How can a small protein grip a surface where oily and charged groups lie side by side? This site on a ferrochelatase from Ahtivirus sagseatwo combines leucines and aromatic rings with charged side chains and an exposed strand edge.

Target: MTYAISGYDFLPSLLDEREVSYLGAILNKEFESRTAAWDEGRGMTKMIYKPPCAEVYYHRVQYFLNSYLRTDLLETYWFCTRYYNKSFMAAHTDRNACEVSVSLNITQDQPWELQLLDRFGAKQKFETLPGDAVLYSGIDLEHWRTPYQGEQYTQLFFHYVRSTGPYNREQGDEGPADYGV

Starting minibinder: EEVIHSRKHSADNATLEAFLAAFRSLFSADRDSLDDGDDGVSIEEFNRAFEAAFEDVREKVDEDDDDN

Predicted starting complex, target first:
Amino acid sequence: MTYAISGYDFLPSLLDEREVSYLGAILNKEFESRTAAWDEGRGMTKMIYKPPCAEVYYHRVQYFLNSYLRTDLLETYWFCTRYYNKSFMAAHTDRNACEVSVSLNITQDQPWELQLLDRFGAKQKFETLPGDAVLYSGIDLEHWRTPYQGEQYTQLFFHYVRSTGPYNREQGDEGPADYGV
Amino acid sequence: EEVIHSRKHSADNATLEAFLAAFRSLFSADRDSLDDGDDGVSIEEFNRAFEAAFEDVREKVDEDDDDN
Repeated sequence: MTYAISGYDFLPSLLDEREVSYLGAILNKEFESRTAAWDEGRGMTKMIYKPPCAEVYYHRVQYFLNSYLRTDLLETYWFCTRYYNKSFMAAHTDRNACEVSVSLNITQDQPWELQLLDRFGAKQKFETLPGDAVLYSGIDLEHWRTPYQGEQYTQLFFHYVRSTGPYNREQGDEGPADYGV
Repeated sequence: EEVIHSRKHSADNATLEAFLAAFRSLFSADRDSLDDGDDGVSIEEFNRAFEAAFEDVREKVDEDDDDN
């Protein structure tokens, strides 16, 4: 099943070990200065809005998606979340600025499955390793994670909208208000 | 019944694998030429290389969609 049909694709090793290790090391330093905050939908997390170290990956993945999906994407935003023991992701769908989304595993100390209902109502589970990603329609597909059993997990999110789609006015969206604080 | 995707148990998708292989190869070549602060080639040259490689993959995939 492909993204156009089911609303998702699994992207194994989108980043190889060299690239994901490089990003992980920089993001580890970036997160050191951040304060964890509690959220009803995630528990305790740290978040970085548009970390500069991920900008080149954001644009490169955009060009990959333009070709793979036969579309022309517009930028909205990217962000990075660090999850901790018992952190989770309550079942939800995303804001319109997240019409086309890539969720990328950067670091983990335990496995942690992303789960979603596809366009046919079937449950899909993704057991990613660092460098693996999931391409998904987060505005359409309900997705979640159960409480994390490890100590630390880092996920990078890339969001785009189609230039010819119904949400193209979301271009340049600044993300949810609480991501920058 | 649940469907599980992982590196060990993902469905074969030759089209996606061809695009991912091109992506990793182009990114790795650019990285190999880097020193601190050096991107190798210009952003425009990199984008053209990506587009050319992805278009080539698309053409081959489209030609091989038949029963062969």

The binder meets it with an N-terminal loop and two helices. All structures and outcomes here are computed, and none has been checked by experiment.

## Two rings and an amide

Binder Phe27 lies against target Glu19, Tyr57 and Arg60, Phe50 touches Arg60, and Asn47 hydrogen-bonds to Tyr63. What does F27M/N47D/F50I do?

Result: Predicted affinity rises, and all three changes are kept. Met27 retains target Tyr57 and Arg60, while Asp47 and Ile50 touch Tyr63. Non-aromatic side chains may fit better here, though no change can be credited alone.

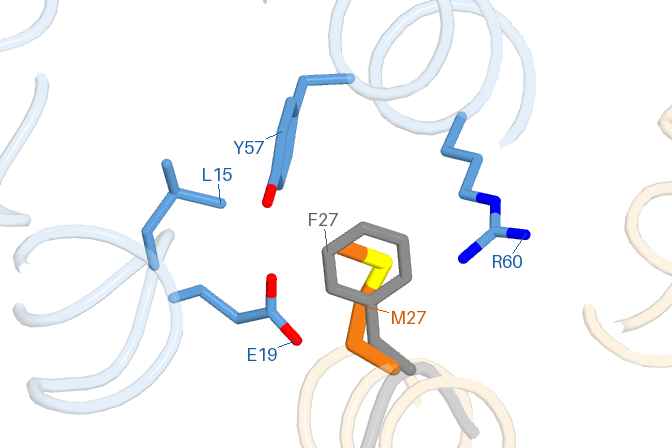
F27M near target Glu19, Tyr57 and Arg60, with the old side chain gray, the new orange and the target blue. In every panel, a dashed line is a polar contact in that particular model; the description keeps to bonds found in a majority of the models.

## One carbon fewer

Binder Ile4 only grazes target Lys125. Does I4V matter?

Result: The change is predicted to be neutral and is not kept. Valine rests against Lys125, suggesting that either branched side chain serves.

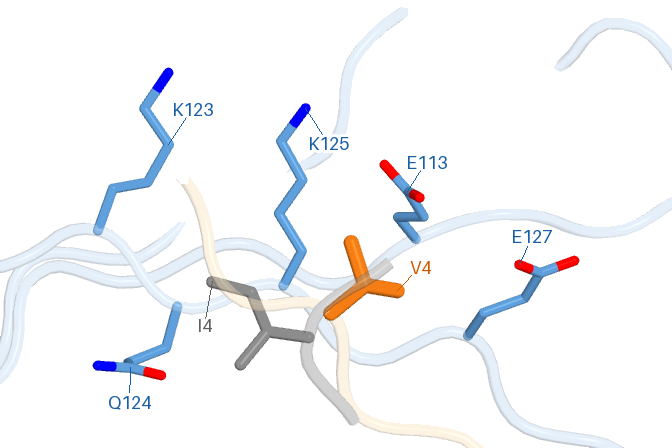
I4V near target Lys123, Gln124 and Lys125.

## Ring to branch

Binder Phe54 contacts target Phe64 and Ser67. How does F54L fare?

Result: It is predicted to stabilize the complex and is carried forward. Leu54 nestles against target Tyr63 and Phe64. Binder Ile50 now reaches target Arg60, and salt bridges join binder Asp47 to Arg60 and binder Glu2 to Lys123. The smaller residue may let the second helix settle better.

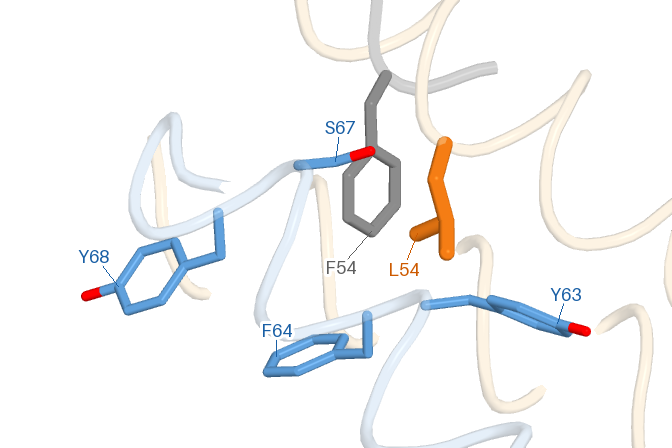
F54L beside target Tyr63, Phe64 and Ser67.

## Loop and both helices

Binder Ser6 brushes target Phe10 and Glu127, Arg24 hydrogen-bonds to the backbone of Pro12 and Ser13, and Asp47 pairs with Arg60. What follows from S6F/R24I/D47E?

Result: The calculation strongly disfavors it and finds no reliable pose. Isoleucine cannot make arginine's side-chain hydrogen bonds, one plausible cause among three changes.

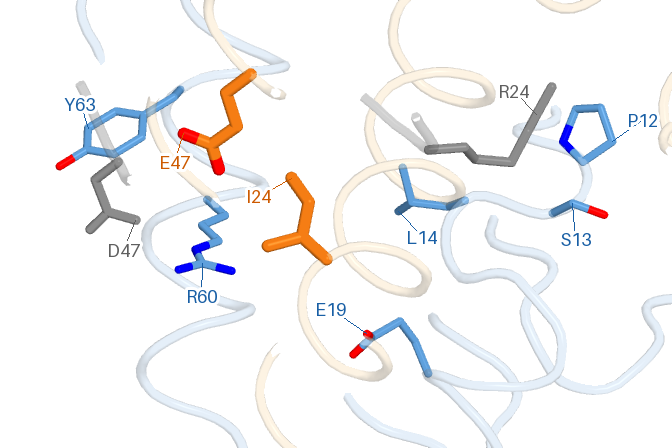
R24I/D47E overlaid on the earlier pose, near target Pro12, Ser13 and Arg60.

## Away from the interface

Binder Ala49 has no lasting contact with the target. Does A49M make a difference?

Result: Predicted affinity falls, so alanine stays. Methionine finds no steady partner either, and binder Glu2 and Val3 lose contacts with target Lys123. The contacts do not explain this distant effect.

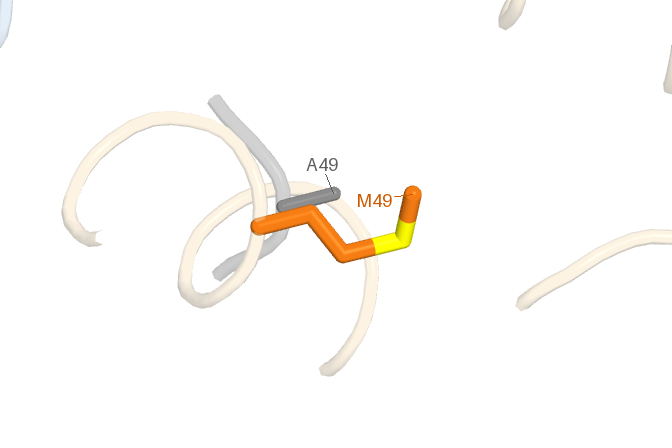
A49M, with no target residue close enough to draw.

## A polar group at 43

Binder Ile43 skims target Arg60. What about I43Q?

Result: The change is predicted to be deleterious and is dropped. Gln43 touches target Tyr63 and hydrogen-bonds to Asn66, and binder Leu34 and Phe46 gain contacts. However, binder Asp32 and Asp35 lose salt bridges to target Arg18, as does Asp47 to Arg60. A rearrangement may cost more than the new contacts repay.

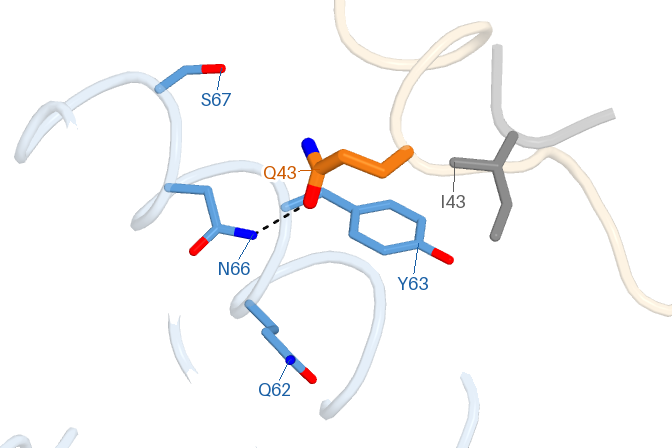
I43Q near target Tyr63 and Asn66, with the old binder overlaid on the new pose.

## The loop and position 43

Binder Glu1 bonds backbone to backbone with target Lys123, Ser10 touches Phe10, and Ile43 grazes Arg60. Binder Arg7 hydrogen-bonds to target Ser13 and Pro130 and pairs with Asp132. How does E1Y/R7T/S10W/I43E compare?

Result: It is predicted to weaken binding greatly, leaving no trustworthy pose. Threonine lacks arginine's reach and charge, but the other changes may share the blame.

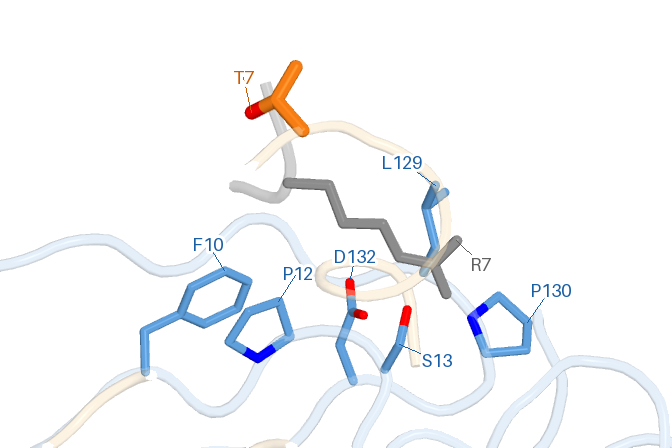
R7T overlaid on the earlier pose, near target Ser13, Pro130 and Asp132.

## Three nonpolar positions

Binder Val3 runs along target Lys123 to Lys125, Met27 touches Glu19, Tyr57 and Arg60, and Leu54 meets Tyr63 and Phe64. What does V3D/M27N/L54V bring?

Result: Predicted affinity falls sharply, and the pose becomes uncertain. All three changes remove nonpolar surface, probably loosening several contacts at once.

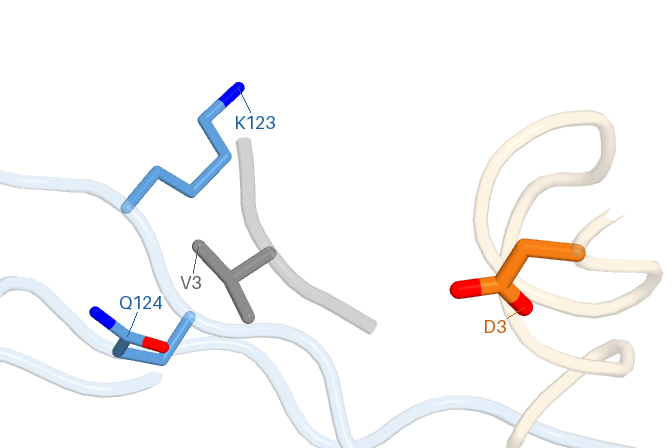
V3D overlaid on the earlier pose, beside target Lys123 and Gln124.

## Redistributing size and charge

Binder Phe19 lies on target Phe64, Ser67 and Tyr68, and Asp30 pairs with Arg60. Binder His9 and Glu51 lack steady partners. What happens with H9R/F19L/D30W/E51R?

Result: The set is predicted to be beneficial and becomes the best design so far. Leu19 keeps the same neighbors, Trp30 covers target Val56 and Arg60, Arg51 reaches Tyr63, and Arg9 remains free. Binder Asn13 and Thr15 gain target Tyr68, while Glu2 loses Lys123 and Arg7 loses Ser13. Broader packing may outweigh the lost polar contacts, though individual contributions are unresolved.

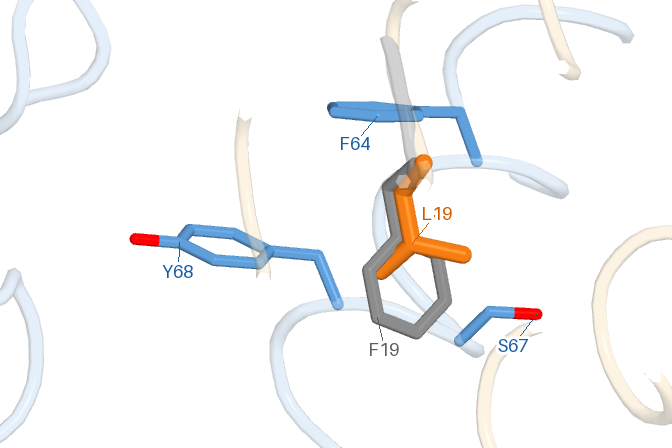
F19L against target Phe64, Ser67 and Tyr68.

## Along the helical faces

Binder Leu19 contacts target Phe64, Ser67 and Tyr68, and Met27 touches Tyr57 and Arg60. Binder Asp32 pairs with target Arg18, and Arg51 rests on Tyr63. Where does L19A/M27K/D32E/R51M lead?

Result: It is predicted to destabilize the complex severely, with no dependable pose. Alanine may leave a cavity, and lysine may repel target Arg60.

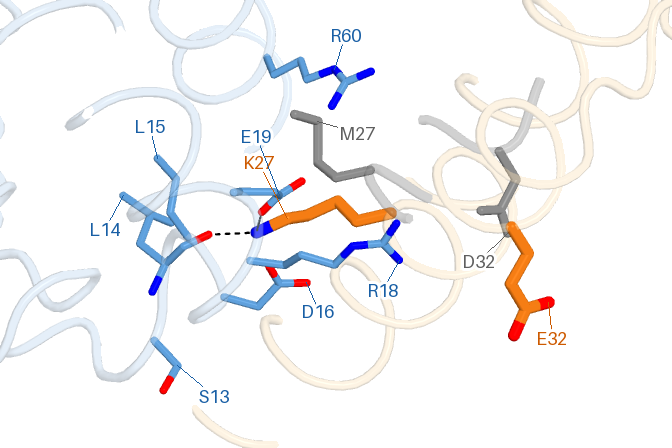
M27K/D32E near target Arg18, Glu19 and Arg60.

## Larger rings, reversed charge

Binder His5 sits against target Tyr8, Phe10 and Phe126, and Phe23 against Leu14, Arg60, Val61 and Phe64. Binder Arg31 pairs with target Glu19, hydrogen-bonds to Tyr57 and touches Arg18 and Tyr22. What is the effect of H5W/F23W/R31E?

Result: Predicted affinity drops steeply. Both tryptophans preserve their predecessors' contacts, but Glu31 holds none, and binder Asp32 loses target Arg18. Charge reversal beside Glu19 is the likeliest cause, although crowding by the rings remains possible.

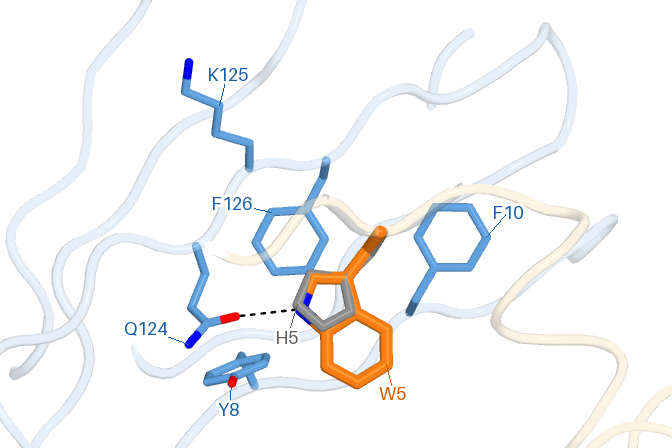
H5W among target Tyr8, Phe10 and Phe126.

## Glutamine in a new setting

Binder Ile43 still only skims target Arg60. How does I43Q behave in the current design?

Result: This time it is strongly disfavored by the calculation. Gln43 touches target Tyr63, and binder Ser10 loses Phe10. The lost contacts differ between the two attempts, so isoleucine may instead matter for the binder's own shape.

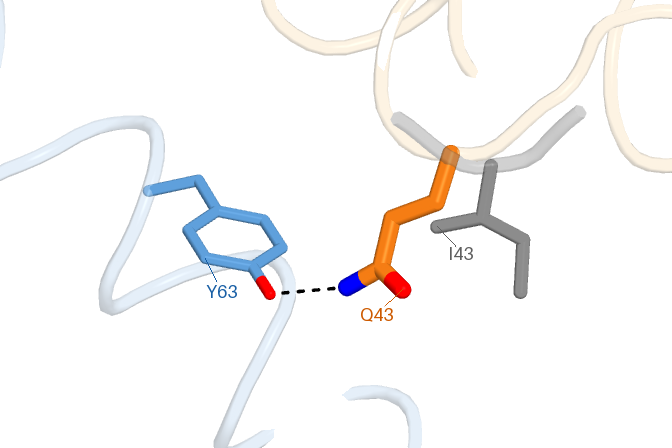
I43Q beside target Tyr63, with the old binder overlaid on the new pose.

## A single hydroxyl

Binder Ser10 leans on target Phe10. What does S10A do?

Result: It is predicted to be highly deleterious, and no convincing pose emerges. That single contact hardly explains the loss; serine may help shape the loop.

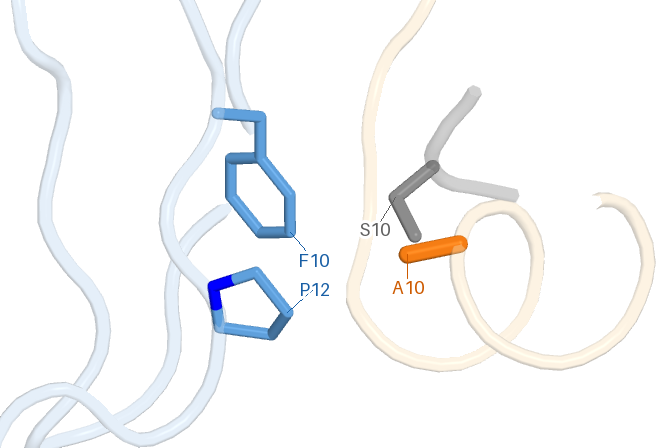
S10A near target Phe10 and Pro12.

## At the strand edge

Binder Val3 shares a backbone hydrogen bond with target Lys125. How does V3A fare?

Result: The change is predicted to weaken binding drastically, leaving the pose unresolved. Valine favors an extended backbone more than alanine or the earlier aspartate does, which may support strand pairing.

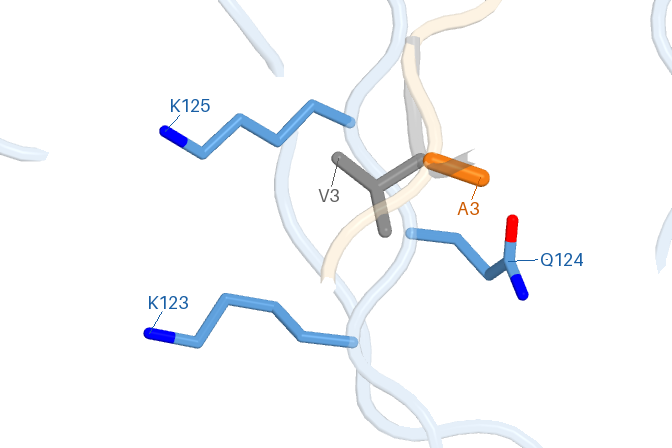
V3A alongside target Lys123, Gln124 and Lys125.

## Four charged residues

Binder Glu2 has no steady partner, Arg51 touches target Tyr63, Arg58 hydrogen-bonds to the backbone of Ser67 and Tyr68, and Asp62 pairs with Arg70. What comes of E2S/R51I/R58Y/D62Y?

Result: The calculation heavily disfavors it and yields no credible pose. The tyrosines may undo the second helix's polar anchoring, though neither is tested alone.

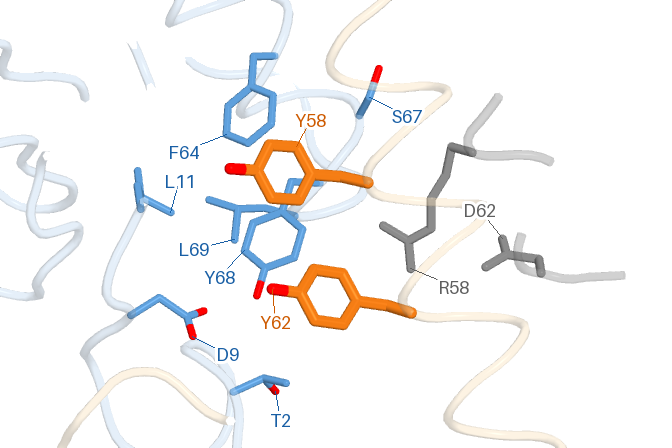
R58Y/D62Y overlaid on the earlier pose, near target Ser67 and Tyr68.

## What the target wants

The best design overall carries F27M/N47D/F50I, F54L and H9R/F19L/D30W/E51R. Its modelled interface is confident, and its predicted affinity is far above the starting design's.

Final sequence: EEVIHSRKRSADNATLEALLAAFRSLMSAWRDSLDDGDDGVSIEEFDRAIRAALEDVREKVDEDDDDN

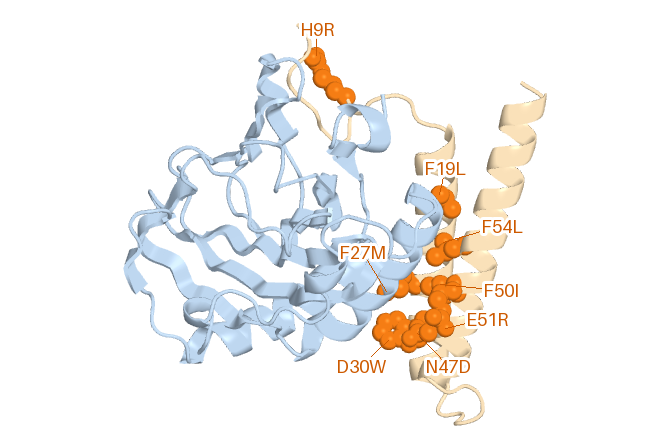
The final complex, with the target pale blue, the binder pale orange and changed side chains as orange spheres.

The predictions favor a nonpolar center: binder Leu16, Leu19, Leu20, Phe23 and Leu54 over target Leu11, Leu14, Phe64 and Tyr68, with Met27, Trp30 and Ile50 around target Arg60. Leucine suffices at 19 and is preferred to phenylalanine at 54.

Around that center, they favor matched polar groups. Binder Arg7 and Arg31 meet target Asp132 and Glu19, binder Asp32, Asp47 and Asp62 meet target Arg18, Arg60 and Arg70, and binder Arg24 and Arg58 reach the target's backbone. In the loop, binder Val3 and His5 pair with the target's strand.

The calculations argue against alanine at binder positions 3 and 10, glutamine at 43 and methionine at 49, however few contacts those positions make. Less certainly, since these changes came in groups, they discourage shrinking or charging the nonpolar center and removing the surrounding arginines.